# Designing a minibinder against UPF0122 protein DHG49_02870

The target is UPF0122 protein DHG49_02870 from Eubacteriales.

Target sequence: MDAKIDAMEITRLKDVYGALLTDRQAEMLSLFYDFDNSLSEIAEQYGVSRQAVRDVIERAKVQLAELEVKLGFAKKIAETLEICKRLRTSYRERDDAAALAETLEAVWEKKNGIVFGTQ

Starting binder: GLSDAELRRIIRLVERLIDDNPDDIDFVDDLYYALEVLYFLQFVREFRRVRDEADDDEDDDEIERKQDRVENRFLDILEDLRAERRRRRRRNR

The two are predicted to dock like this:
């Protein structure tokens, strides 16, 4: 249970900050967390030891956590949906509020995750 | 996906809305929140672009230095936005 919660959190942080990681870090995290490859399978693909893969993944996880402590943008992005609701309700009489809400919602969609280093 | 031009247009829209509604503290606070996220998006795209568009002969140190400059510009923008928000809140007390 704790490991599954941790995997969900790492995936969330990777979606936000992944473009700030090296290609190697981002790819190894994806293979491990998104595609359920074992450390041994990843190590074989890269021609390195299982421990080297573990070291890369653990450093990447630490870096993601540190970025969120420093910047907080995973939290900010998640809370922006509430701002979109306020734009459509409390702020609906302001000029361009609905257009802004639509645009912000599009930014947060998974398909727009190109900004975070995914397709 | 969102183009660079579309992202710039949205940023300008949010900035205009902040300027046009100086006394609506709750709305402006939400707009600054959105603006920080929009500039973060712009930063991440530019940060990634430095590596994707690097010349074949650029080494990792050159790429890292360019990425550091992109990051520092973004952090400066954040500091400026937060200071601006604080000044506006003081004026409305």
């Amino acid at each position: 249970m704790d490991a599954k919660i941790d995997a969900m959190e790492i995936t969330r942080l990777k979606d936000v900050y992944g473009a700030l990681l090296t290609d190697r870090q981002a790819e190894m995290l994806s293979l491990f967390y998104d595609f359920d490859n074992s450390l041994s399978e990843i190590a074989e693909q890269y021609g390195v030891s299982r421990q080297a893969v573990r070291d890369v993944i653990e450093r990447a996880k630490v870096q993601l956590a540190e970025l969120e402590v420093k910047l907080g943008f995973a939290k900010k992005i998640a809370e922006t949906l509430e701002i979109c609701k306020r734009l459509r309700t409390s702020y609906r009489e302001r000029d361009d509020a609905a257009a802004l809400a639509e645009t912000l919602e599009a930014v947060w969609e998974k398909k727009n995750g190109i900004v975070f280093g995914t397709q | 996906g969102l183009s660079d031009a579309e992202l710039r247009r949205i940023i300008r829209l949010v900035e205009r809305l902040i300027d046009d509604n100086p006394d609506d503290i709750d709305f402006v606070d939400d707009l600054y929140y959105a603006l920080e996220v929009l500039y973060f998006l712009q930063f991440v795209r530019e940060f990634r672009r430095v590596r994707d568009e690097a010349d074949d002969d650029e080494d990792d140190d050159e790429i890292e230095r360019k990425q550091d400059r992109v990051e520092n510009r973004f952090l400066d923008i954040l500091e400026d936005l937060r200071a601006e928000r604080r000044r506006r809140r003081r004026r409305n007390r």

All structures and binding outcomes here are predicted by computation; none is measured.

## Round 1

Asp24→Lys + Glu36→Tyr underperforms the starting binder in silico and is dropped. Loop residue Asp24 loses its salt bridge to target Arg94, and Tyr36, on helix 2, still touches target Phe73 but cannot pair with Lys76. Removing acids that face positive charges is the likely cost.

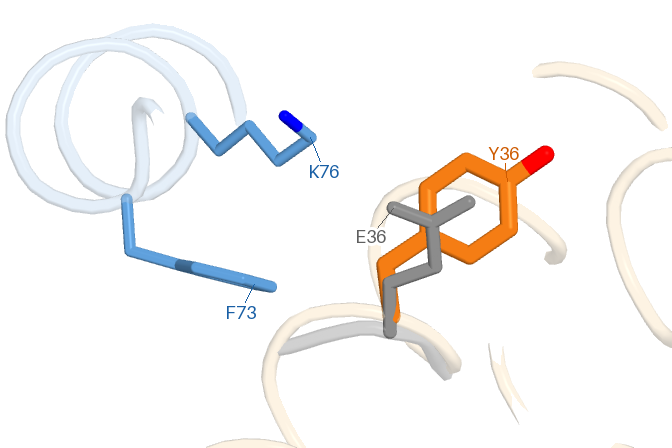
Glu36→Tyr beside target Phe73 and Lys76, with the old side chain gray, the new one orange and target residues blue. These views use one predicted model apiece and draw its polar contacts as dashes; only those that persist from model to model count as bonds in the text.

## Round 2

Ala34→Val + Glu71→Phe is predicted to boost binding and becomes the running best. On helix 2, alanine only grazes target Leu104, whereas valine rests against both it and Ile83. On helix 3, Phe71 trades a salt bridge with target Lys70 for packing against Lys70 and Leu71. Either replacement could help by burying more nonpolar surface.

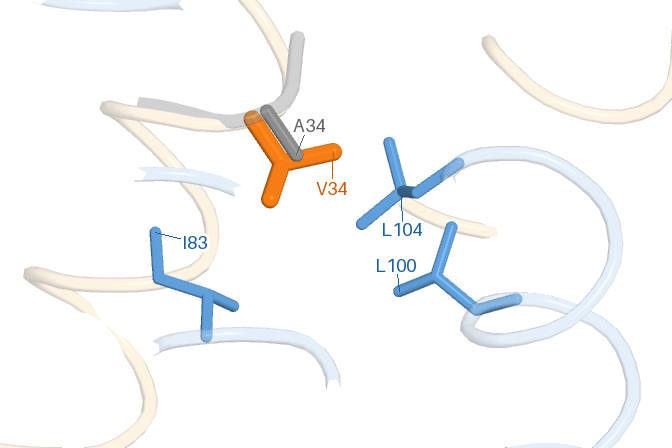
Ala34→Val among target Ile83, Leu100 and Leu104.

## Round 3

With Asp30→Pro + Phe40→Leu, the design is predicted to bind far more weakly than the running best. Pro30 keeps contact with target Ile83 but forfeits the salt bridge to Arg86 and the hydrogen bond to Tyr91, and it may strain helix 2. Further along that helix, Leu40 reaches target Phe116 but leaves Val16 and Tyr17. Both replacements are dropped.

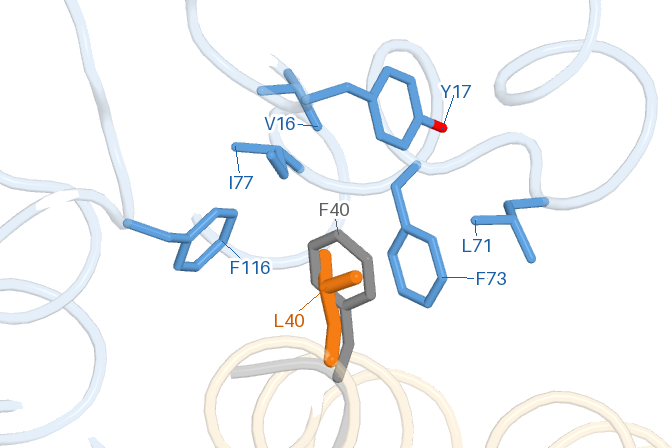
Phe40→Leu near target Val16, Tyr17, Phe73 and Phe116.

## Round 4

Leu13→Phe + Glu36→Asp leaves predicted binding about level, so the running best stays. On helix 1, Phe13 extends its contact from target Asp96 to Ala99 and Leu100, with no evident payoff. Asp36 retains target Phe73 and the Lys76 salt bridge, suggesting that a shorter acid suffices.

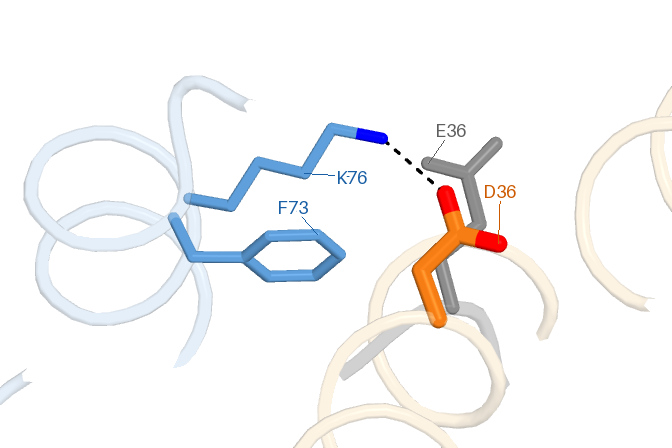
Glu36→Asp beside target Phe73 and Lys76.

## Round 5

Phe27→Leu + Asp30→Phe underperforms badly in silico and is discarded. Leu27, on helix 2, holds target Tyr91 but loses Arg94. Phe30 lies against target Ile83 and Leu87, without aspartate's bonds to Arg86 and Tyr91, and binder Tyr33 and Val34 come away from Ile83. A bulky nonpolar ring seems a poor substitute for those polar bonds.

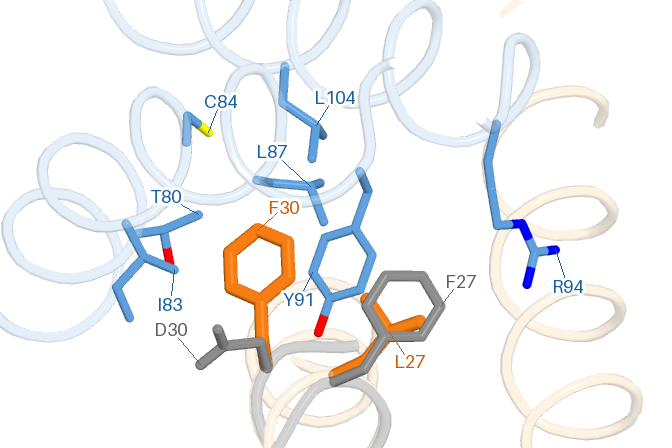
Phe27→Leu + Asp30→Phe near target Ile83, Leu87, Tyr91 and Arg94.

## Round 6

Phe27→Glu + Phe74→Met is predicted to diminish binding and is not kept. Glu27 hydrogen-bonds to target Tyr91 but loses Arg94, while Met74, on helix 3, still meets target Phe73. The binder shifts, breaking the Asp24 salt bridge and the hydrogen bonds from Asp26 and Asp30 to target Tyr91. The ring at 27 may help seat this region.

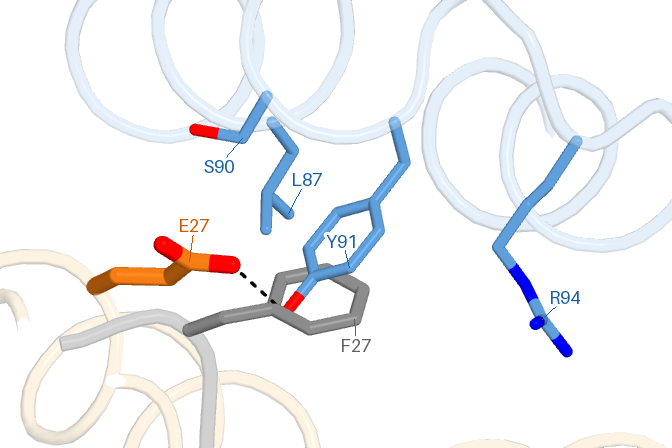
Phe27→Glu near target Ser90, Tyr91 and Arg94.

## Round 7

Predicted binding falls steeply with Val37→Tyr + Phe47→Leu, both on helix 2, and the pair is dropped. Valine nestles among target Phe73, Lys76, Ile77 and Thr80; tyrosine keeps only Phe73 and reaches Trp108 instead. Leu47 preserves the contact with target Leu20, so an oversized residue at 37 is the likelier cause.

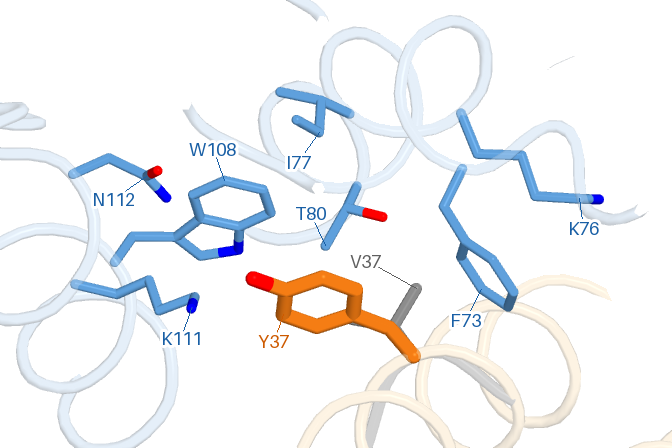
Val37→Tyr among target Phe73, Lys76, Ile77, Thr80 and Trp108.

## Round 8

Leu13→Arg + Asp26→Ile makes little difference in silico, and the running best stands. Arg13 turns a packing contact with target Asp96 into a salt bridge. Ile26, on helix 2, keeps the hydrogen bond to target Tyr91, which uses the binder's backbone and so needs no particular side chain.

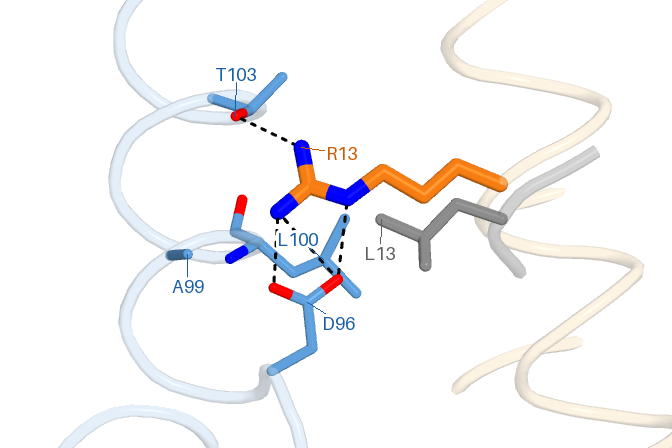
Leu13→Arg near target Asp96, Ala99 and Leu100.

## Round 9

Gly1→Thr + Leu2→Ile performs on a par with the running best in silico and is set aside. Neither original residue holds the target steadily. Thr1 now brushes target Asn112 and Ile2 meets Val107, but contacts from a presumably flexible terminus seem to add little.

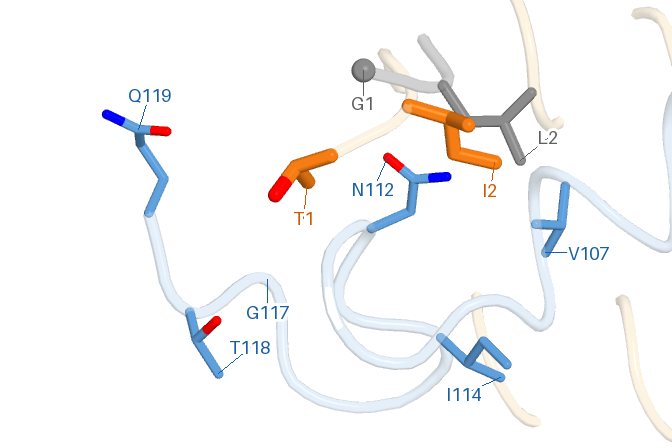
Gly1→Thr + Leu2→Ile near target Val107 and Asn112.

## Round 10

After Leu31→Phe + Val37→Leu, the design is predicted to bind more weakly, and neither replacement stays. On helix 2, Phe31 turns a glancing contact with target Leu100 into packing against Leu87 and Leu100. Leu37, however, only skims target Phe73, Thr80 and Leu104. Like tyrosine, it appears to fit worse than compact valine.

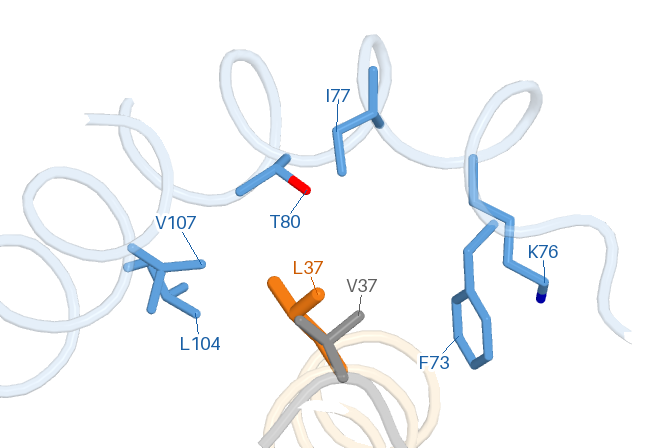
Val37→Leu among target Phe73, Thr80 and Leu104.

## Round 11

Leu17→His + Glu36→Asp has no clear effect on predicted binding and is not adopted. On helix 1, Leu17 only grazes target Asp95; histidine meets Leu100 instead, while binder Val14 loses that contact. Asp36 again preserves the salt bridge to target Lys76.

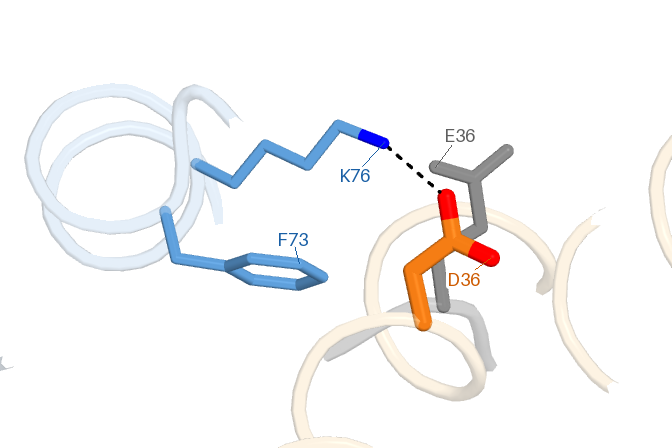
Glu36→Asp with target Phe73 and Lys76.

## Round 12

Ile10→Ser + Asp26→Met roughly ties the running best in silico and is left out. Ser10, on helix 1, exchanges packing against target Thr103 for a hydrogen bond to it. Met26 maintains the backbone bond to target Tyr91, again suggesting freedom at this position.

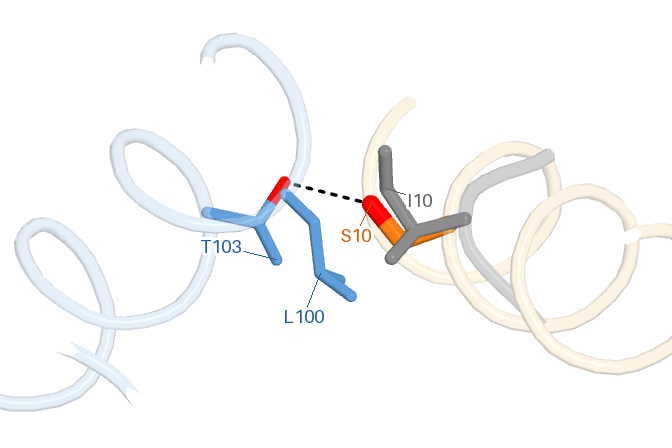
Ile10→Ser near target Leu100 and Thr103.

## Round 13

Asp30→Leu + Phe40→Pro is predicted to diminish binding sharply and is dropped. Leu30 touches target Ile83, Arg86 and Tyr91 but can form neither a salt bridge nor a side-chain hydrogen bond. Pro40 gives up target Val16 and Tyr17, gains Phe116 and may bend helix 2. Either replacement could account for the loss.

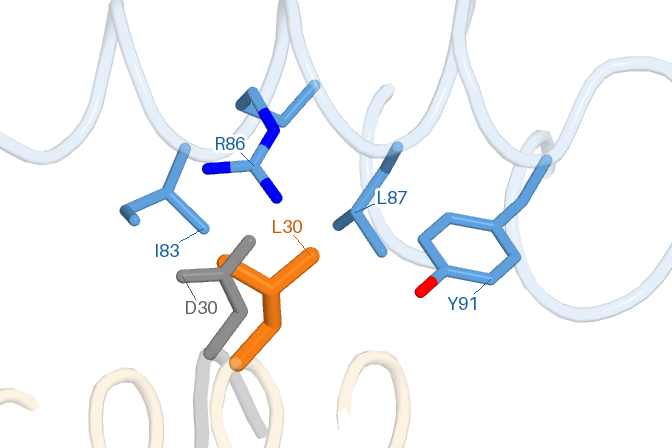
Asp30→Leu among target Ile83, Arg86 and Tyr91.

## Round 14

With Asp24→Glu + Asp30→Glu, predicted binding holds steady and the running best is unchanged. Glu24 merely brushes target Arg94, although binder Asn21 gains a hydrogen bond to it. Glu30 loses target Tyr91 but keeps Ile83 and the Arg86 salt bridge. That bridge therefore looks more important than the bonds given up.

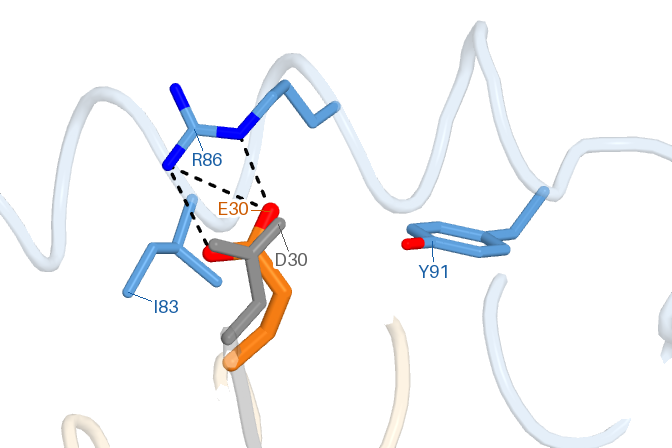
Asp30→Glu among target Ile83, Arg86 and Tyr91.

## Round 15

Ile10→Ala + Phe27→Tyr is about neutral in silico and is not carried forward. Ala10 retains only a faint contact with target Thr103, so bulk there seems dispensable. Tyr27 lies against target Tyr91 and Arg94 just as phenylalanine does.

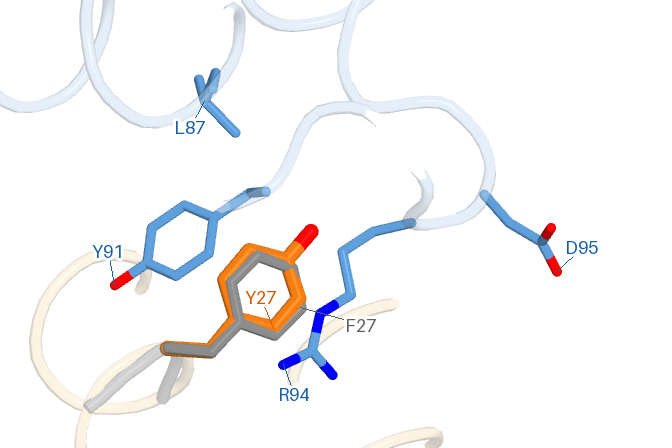
Phe27→Tyr beside target Tyr91 and Arg94.

## Round 16

Tyr33→Thr + Leu81→Ile outperforms the running best in silico and takes its place. On helix 2, Thr33 keeps target Ile83 and releases Glu79, while binder Glu36 gains packing against target Lys76. Position 81, on helix 3, has no lasting target contact before or after. A smaller residue at 33 may let the helix settle, but the contacts do not clearly explain the gain.

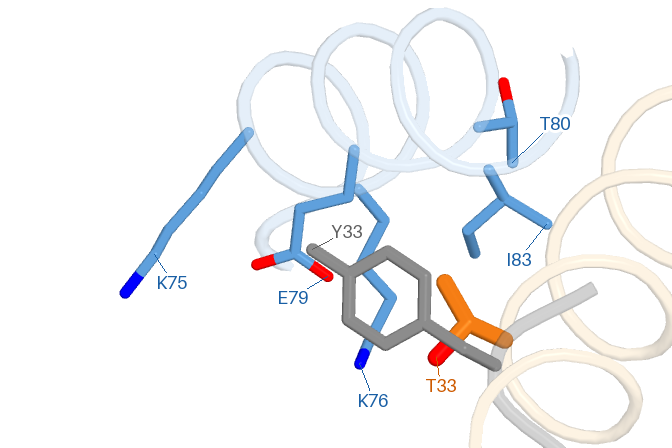
Tyr33→Thr near target Lys76, Glu79 and Ile83.

## Round 17

Phe27→Gln + Asp30→Ser is predicted to bind more weakly than the new running best and is dropped. Gln27 hydrogen-bonds to target Ser90 and Tyr91 but leaves Arg94. Ser30 loses target Tyr91 and offers Arg86 a hydrogen bond in place of a salt bridge. Neutral polar groups apparently cannot cover for the ring and the charge together.

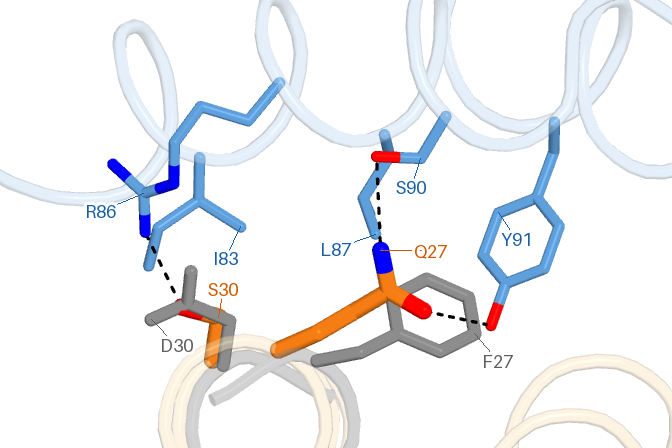
Phe27→Gln + Asp30→Ser near target Arg86, Ser90 and Tyr91, with the old binder laid onto the new pose.

## Round 18

Phe27→Tyr + Asp61→Ala leaves predicted binding essentially unchanged and is not kept. Tyr27 again preserves the contacts with target Tyr91 and Arg94. Position 61, on helix 3, makes no stable target contact with either side chain.

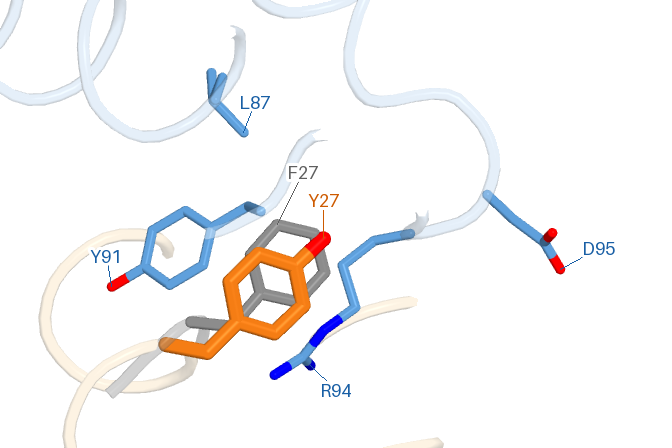
Phe27→Tyr with target Tyr91 and Arg94.

## What the predictions favor

The overall best is the round 16 design, carrying Tyr33→Thr + Ala34→Val + Glu71→Phe + Leu81→Ile. It outperforms the starting binder in silico, with a confidently modelled interface.

Final binder: GLSDAELRRIIRLVERLIDDNPDDIDFVDDLYTVLEVLYFLQFVREFRRVRDEADDDEDDDEIERKQDRVFNRFLDILEDIRAERRRRRRRNR

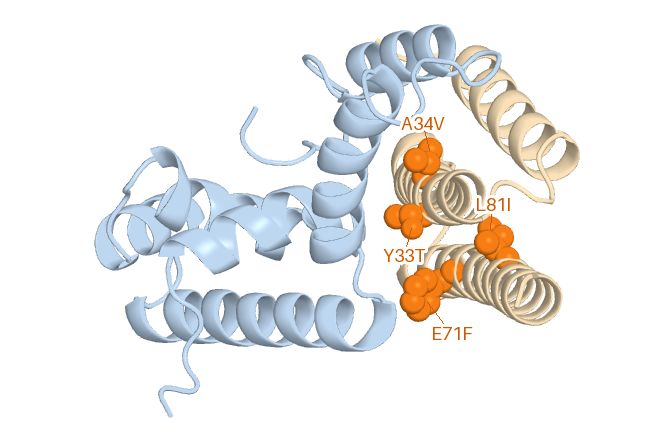
The final complex, with the target pale blue, the binder pale orange and side chains that differ from the start as orange spheres.

Binder helix 2 carries most of the interface. Because replacements come in pairs, preferences at single positions are inferences. The predictions favor an aromatic ring at 27 against target Tyr91 and Arg94, an acid at 30 for Arg86, and an acid at 36 for Lys76. They also favor compact valine at 37, among target Phe73, Lys76, Ile77 and Thr80, and Phe40 against Val16, Tyr17 and Phe73, though 40 is only ever changed alongside 30.

The predicted gains come with Val34 against target Ile83 and Leu104, paired with Phe71 against target Leu71, and with Thr33 paired with Ile81. Binder positions 10, 13, 17 and 26 appear tolerant. The models argue against removing the acid at 30, losing the ring at 27, enlarging 37, stripping the acids from 24 and 36 together, or placing proline in helix 2.